Interviewer: This site on Cas5/CasD, a type I-E CRISPR-associated protein, mixes greasy side chains and charges with proline-rich loops. How can a binder cover the nonpolar surface without leaving buried polar groups unpaired?

The target is: MATLLLRLQGPMQSWGTTSRFDERDTQLEPSKSGVIGLLCAALGRDRSEPVDDLAALRMGVRVDREGVPMRDYQTATGVVAATGKRDLARTVVSPRYYLSDAAFLVGLEGDRAVLERTHHALRHPVWPLALGRKSFVPSVPVYVPDGLIEADLQTALRKWPWLLGEGKEQPESWRMVLEDKSEGSVRLDQPVAPFSARRFGPRFVKSLIVSAGDEHVPDPALA

The starting minibinder is: MRRRYKKERLRFLYRLFIHQVEFLLWYIEEYPDDDGNKKNLLWYYKEIIETFKEFLRIYRELR

Predicted complex (target, then binder):
């Protein structure tokens, strides 16, 4: 069993499954649908291709910098009013939410052959990579050098150096969101069909505070 | 659309535009120069142009 690491860092990220007013309450971390979609882009899989191999991976997120939810105000004209009729003179401001300045280390645990192909594809992406919206380009590569780890998900996430560390010290603890089989909060972001079908199922996640400890882990930025 | 919202959107688009340009510069340096990455580079240019077009549209509405 192996874990592949990814780095999702940039001034703007968006990890929602819908574009509704309540999206800010559900996605303070990368969604599984969003991450698997990014992997499909790297692999060159169109939206009609199967995703079963990627969807079978167990996902975890380490939060290295909490994103601040922000709004981008857009307008829509001719919206359907509460009466159900289209009103061509009606303009509605439609806030679109994103996370400002977030930094995430993402782990994907599962089949080594799938992870090896994915790791290579992140270095040589077939299609452009973005952080939730196509305009939200990363500030550093998503590809993590030496990011295919022979360890379980939590161990790989716990031991990797702090993404924002320039010095010797890392935080005393990490906030992690780990996929669980049966317990925790529900996210409706599990891919259950090709993306063209627009079908997502439930996934359970646990939010944990994990001690970083005093274990020394190589910092790639200092090498 | 209210003037306050237009100003907030202009600031968002400006920050996004600057970031996209900075990304393009390091993308040229960091990724291999192959046909796949050349195609992706052109797509990123398109996104920068679309961001700037939207900025100009909102700016004109404030005049």
């Amino acid at each position: 069993m192996a874990t592949l690491l990814l780095r999702l860092q940039g001034p703007m990220q968006s990890w929602g499954t819908t574009s509704r007013f309540d999206e800010r309450d559900t996605q303070l971390e990368p969604s599984k649908s969003g991450v698997i979609g990014l992997l499909c882009a790297a692999l060159g899989r169109d939206r009609s291709e199967p995703v079963d191999d990627l969807a079978a991976l167990r996902m975890g997120v380490r939060v290295d910098r909490e994103g601040v939810p922000m709004r981008d105000y857009q307008t829509a004209t001719g919206v359907v009013a509460a009466t159900g009729k289209r009103d061509l003179a009606r303009t509605v401001v439609s806030p679109r939410y994103y996370l400002s300045d977030a930094a995430f280390l993402v782990g994907l645990e599962g089949d080594r052959a799938v992870l090896e192909r994915t790791h290579h594809a992140l270095r040589h992406p077939v299609w452009p990579l973005a952080l939730g919206r196509k305009s939200f380009v990363p500030s550093v590569p998503v590809y993590v050098p030496d990011g295919l780890i022979e360890a379980d998900l939590q161990t790989a996430l716990r031991k990797w150096p702090w993404l924002l560390g320039e010095g010797k010290e890392q935080p005393e603890s990490w906030r992690m969101v780990l996929e669980d089989k049966s317990e925790g909060s529900v996210r409706l972001d599990q891919p259950v069909a090709p993306f063209s079908a627009r079908r997502f199922g439930p996934r359970f996640v646990k939010s944990l505070i994990v001690s970083a400890g005093d274990e020394h882990v190589p910092d790639p930025a200092l090498a | 659309m209210r003037r306050r919202y237009k100003k907030e959107r202009l600031r968002f688009l400006y920050r996004l535009f600057i970031h996209q340009v900075e990304f393009l510069l390091w993308y040229i340096e960091e990724y291999p120069d192959d046909d796949g990455n050349k195609k992706n580079l052109l797509w990123y240019y398109k996104e920068i142009i679309e961001t700037f077009k939207e900025f100009l549209r909102i700016y004109r509405e404030l005049r």

Designer: We can compare mutants with the working design, the best so far. All structures and effects here are computed predictions, judged at the interface, rather than measurements.

Interviewer: What do Glu30Gly and Tyr44Gly do to the binder?

Designer: Computed binding goes down sharply. Glu30, on the first helix, loses its backbone hydrogen bond to target Arg123. Tyr44, on the second, rests against target Pro128 and Val137 and hydrogen-bonds to the Leu129 backbone; glycine does neither. Glycines may also loosen both helices.

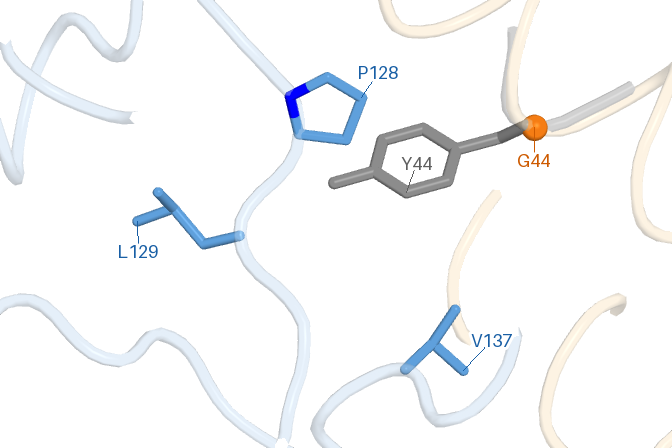
Tyr44Gly is shown near target Pro128, Leu129 and Val137, with the old side chain gray, the new residue orange and the target blue. Each close-up shows one of several predicted models, with close polar atoms joined by dashes; only those that persist from model to model count as bonds in the text.

Interviewer: And Tyr5Ile with Glu8Asp?

Designer: The pair is predicted to be harmless, but brings no gain and is not kept. Ile5 still touches target Tyr73 but misses Val93, and the shorter Asp8 leaves Tyr73. A new hydrogen bond from binder Arg9 to that tyrosine's backbone may compensate.

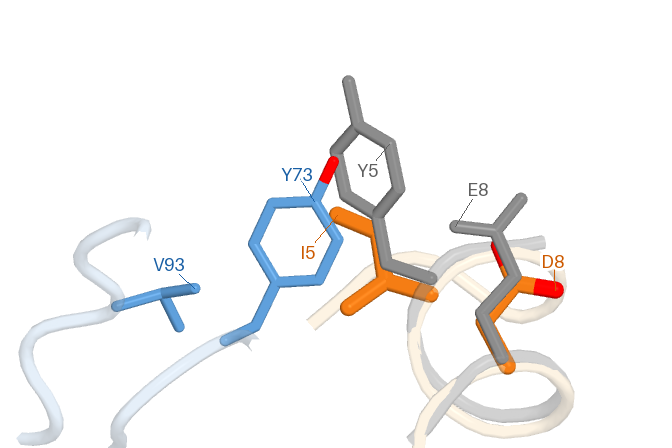
Tyr5Ile and Glu8Asp appear beside target Tyr73 and Val93.

Interviewer: What about Tyr5Phe and Phe12Ser?

Designer: Predicted affinity is much lower. Phe12, on the first helix, nestles among target Met12, Asp72, Tyr98 and Phe136, a patch that serine hardly reaches. Phe5 keeps only target Tyr73, as the tolerated Ile5 does, so losing the ring at position 12 is the likelier cause.

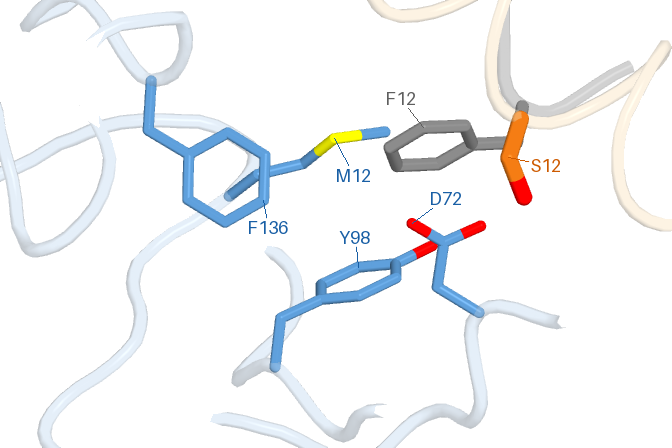
Phe12Ser is shown with target Met12, Asp72, Tyr98 and Phe136.

Interviewer: How do Lys39Ser and Tyr44Gln fare?

Designer: The predicted effect is strongly negative. Ser39 drops lysine's hydrogen bond to the target's Val126 backbone. Gln44 can form hydrogen bonds but finds no lasting partner, perhaps because it lacks tyrosine's reach and flat face.

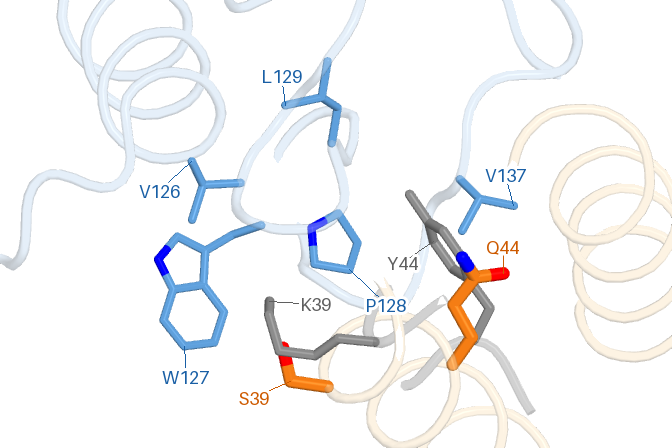
Tyr44Gln and Lys39Ser appear along target Val126 to Leu129, with Val137.

Interviewer: Suppose we combine Phe12Tyr, Leu16Glu, Asn40Gly and Tyr44Lys?

Designer: That mutant is far less likely to bind, by the model, and has no reliable placement. Leu16 normally lies against target Met12, Ser135 and Phe136, where burying a charge could be costly, but no single mutation can be blamed.

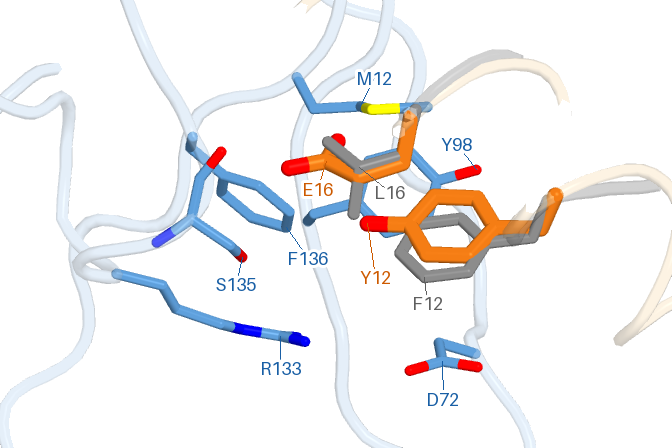
Phe12Tyr and Leu16Glu are overlaid on the earlier pose, near target Met12, Tyr98, Ser135 and Phe136.

Interviewer: What about Tyr5Gln, Arg9Gln, His19Asn and Ile48Pro?

Designer: Computed binding goes up, and all four enter the working design. Asn19 keeps histidine's hydrogen bond to the target's Val137 backbone and adds one to Pro138; a compact amide may suit that loop. Gln9 trades a salt bridge with target Asp72 for a bond to the Tyr73 backbone, while Gln5 still touches that tyrosine. Position 48 makes no stable contact either way, and proline usually strains helices, so not every mutation necessarily helps.

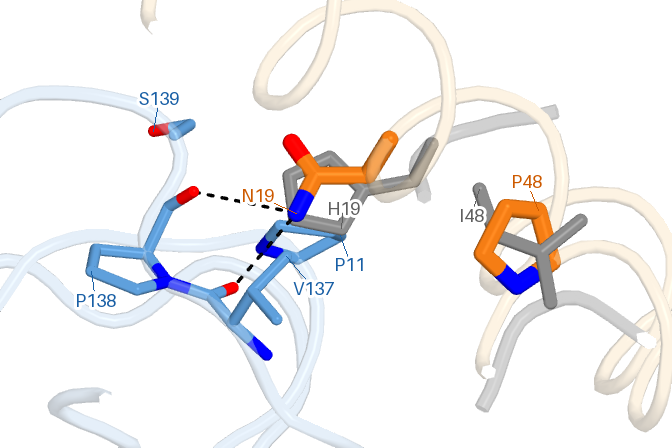
His19Asn and Ile48Pro are shown with target Pro11, Val137, Pro138 and Ser139.

Interviewer: And Gln20Ser with Tyr31Glu?

Designer: They are predicted to be harmful. Gln20 hydrogen-bonds to the target backbone at Ser135, and Tyr31 at Arg123. Neither replacement holds a contact: serine is probably too short, and charged glutamate cannot donate a hydrogen bond.

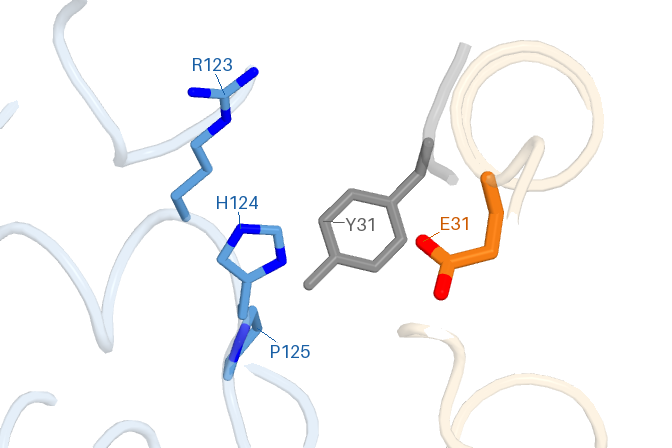
Tyr31Glu appears beside target Arg123, His124 and Pro125.

Interviewer: What happens with Phe12Ile and Asn19Ile?

Designer: Predicted affinity is far lower. The binder shifts, with Ile12 leaving target Tyr98 and Phe136, and binder Glu8 approaching the like-charged target Asp101. Ile19 packs against the loop but loses asparagine's hydrogen bonds. Greasiness alone seems insufficient.

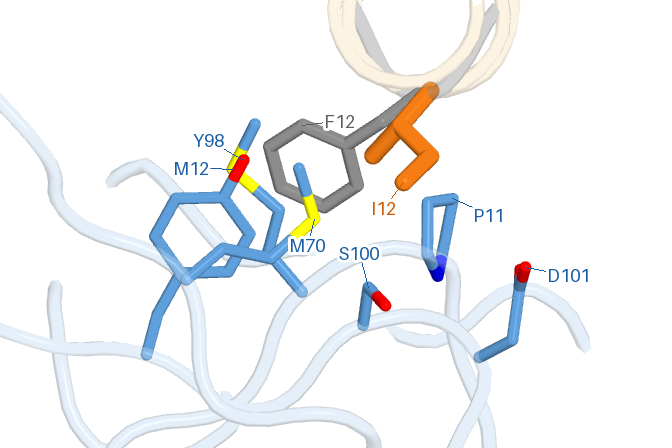
Phe12Ile is shown near target Pro11, Met12, Met70 and Ser100, with the old binder overlaid on the new pose.

Interviewer: How do Phe23Tyr and Glu47Leu fare?

Designer: The predicted effect is positive, so both join the working design. Tyr23 preserves the ring's contacts with target Val137 and Pro138. Leu47 settles against target Ser135, which glutamate only grazes, and binder Tyr44 regains its bond to the target's Leu129 backbone. The second helix may sit better, though neither mutation is isolated.

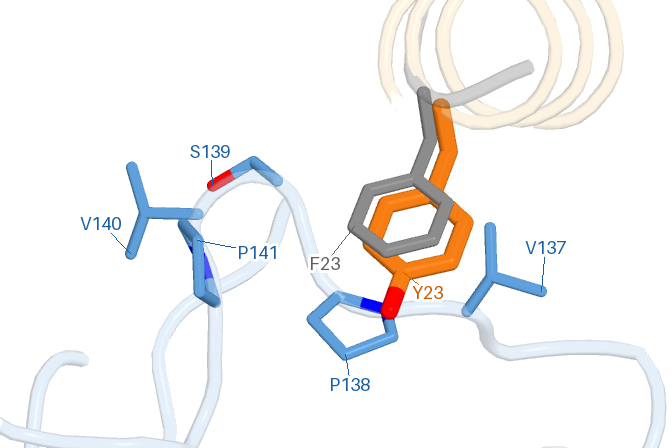
Phe23Tyr appears along target Val137 to Pro141.

Interviewer: What do Arg15Ile and Asn19Val do?

Designer: Computed binding falls steeply. Arg15 forms a salt bridge with target Asp101 and a hydrogen bond with Ser100, whereas isoleucine merely touches target Met12. Val19 keeps target Pro11 but loses the backbone bonds. Both mutations plausibly leave polar partners unsatisfied.

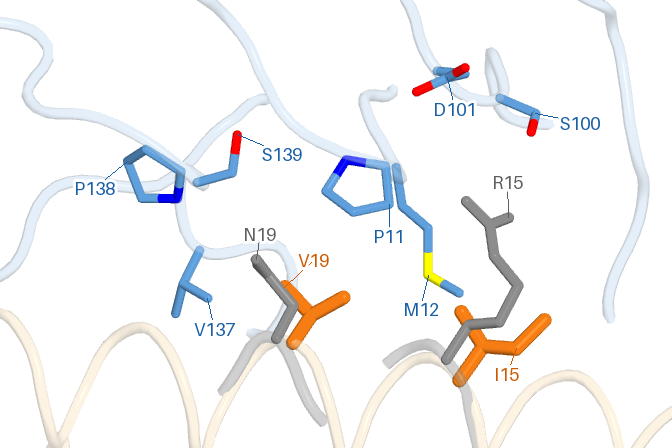
Asn19Val and Arg15Ile are shown with target Pro11, Ser100, Asp101, Val137 and Pro138.

Interviewer: And Asn37Gln with Lys39His?

Designer: Predicted affinity is about unchanged, so the working design stays. Gln37 hydrogen-bonds to the target's Pro125 backbone, where asparagine has no stable contact. His39 reproduces lysine's contacts with target Val126 and Trp127. The contacts don't explain the lack of gain.

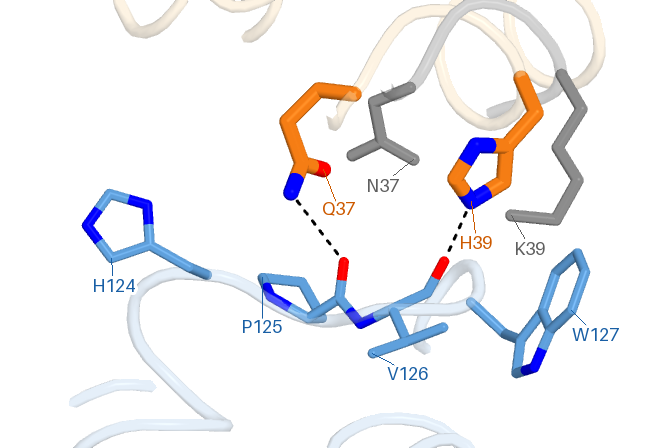
Lys39His and Asn37Gln appear beside target His124 to Trp127.

Interviewer: What about Asn19Gly and Asn40Asp?

Designer: They are predicted to be very harmful. Gly19 only brushes the target. Asp40 keeps target Pro128 but loses Trp127 and the bond to the Val126 backbone, probably because a carboxylate lacks the amide's donor. Binder Lys39 and Tyr44 also lose their hydrogen bonds to the target.

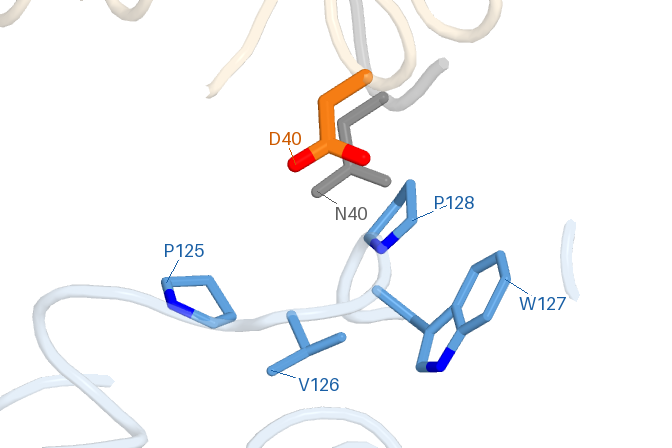
Asn40Asp is shown with target Pro125 to Pro128.

Interviewer: Suppose we combine Gln5Tyr, Gln9Ser, Phe12Leu and Asn40Tyr?

Designer: By the model, binding is much less likely. The pose is too uncertain to read new contacts. Losing the Phe12 ring and the amides of Gln9 and Asn40, which bond to target backbone, could loosen both helices' hold.

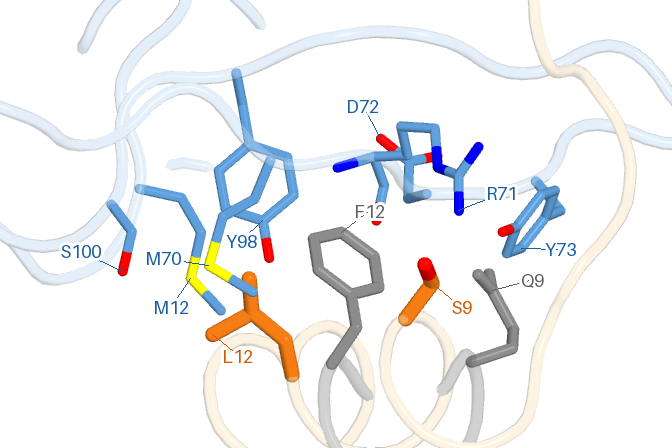
Phe12Leu and Gln9Ser are overlaid on the earlier pose, near target Met12, Asp72, Tyr73 and Tyr98.

Interviewer: What happens with Pro32Gly and Asn37Gln?

Designer: Together they are predicted to be helpful, and both are kept. Binder Gln37 and Asn40 gain bonds to the target's Pro125 backbone, while binder Lys39 lets go of target Val126 and Trp127. Position 32, in the binder's loop, has no lasting contact before or after. Since Gln37 brings no gain alongside His39, glycine's flexibility may contribute.

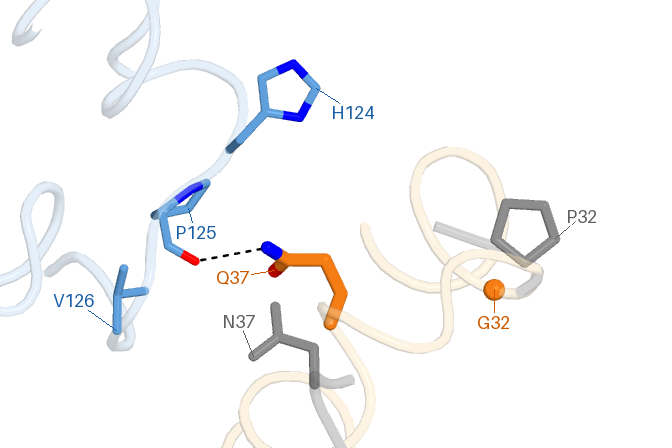
Asn37Gln and Pro32Gly appear with target His124, Pro125 and Val126.

Interviewer: And Gln5Trp, Trp26Phe, Tyr31Gln and Trp43Met?

Designer: The predicted effect is large and negative, and no dependable pose emerges. In the working design, Trp26 touches target Pro141, Tyr31 bonds to target Arg123, and Trp43 covers target Pro128 and Lys134. Broad rings suit proline's flat surface, so shrinking them may hurt, but the four effects cannot be separated.

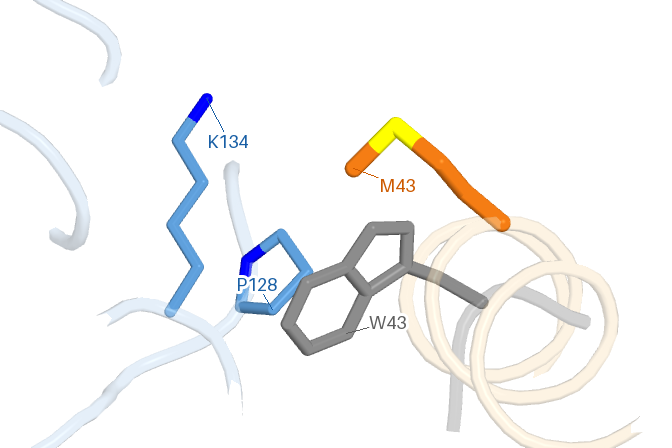
Trp43Met is overlaid on the earlier pose, beside target Pro128 and Lys134.

Interviewer: Which design comes out best overall?

Designer: The one carrying Tyr5Gln, Arg9Gln, His19Asn, Phe23Tyr, Pro32Gly, Asn37Gln, Glu47Leu and Ile48Pro. Its predicted affinity is far higher than the starting binder's, and its interface is modelled with confidence.

Its sequence is: MRRRQKKEQLRFLYRLFINQVEYLLWYIEEYGDDDGQKKNLLWYYKLPIETFKEFLRIYRELR

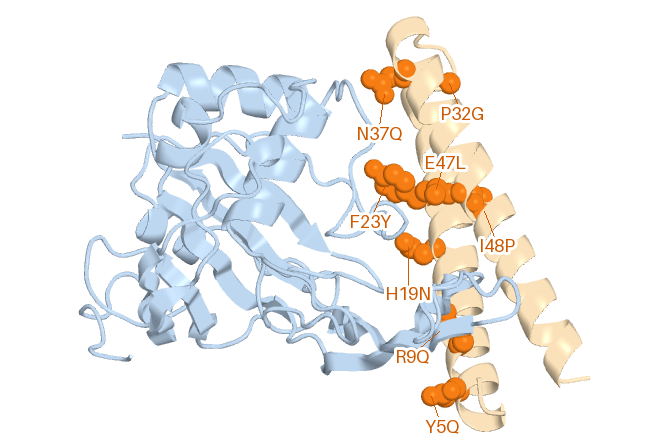
The final complex shows the target in pale blue and the binder in pale orange, with side chains changed from the start as orange spheres.

Interviewer: So what does this target want from a binder?

Designer: The mutations come in groups, so individual roles are inferred. On the binder, the predictions favor Phe12 and Leu16 against target Met12 and Phe136, aromatic rings at 23, 26, 43 and 44 against the proline-rich loops, and Arg15 opposite target Asp101. They also favor hydrogen bonds to target backbone, from amides at 9, 19, 20, 37 and 40 and tyrosines at 31 and 44. Binder position 5 seems more forgiving. They disfavor removing the rings at 12 or 44, putting nonpolar side chains at 15 and 19, and introducing acids at 16, 31 or 40.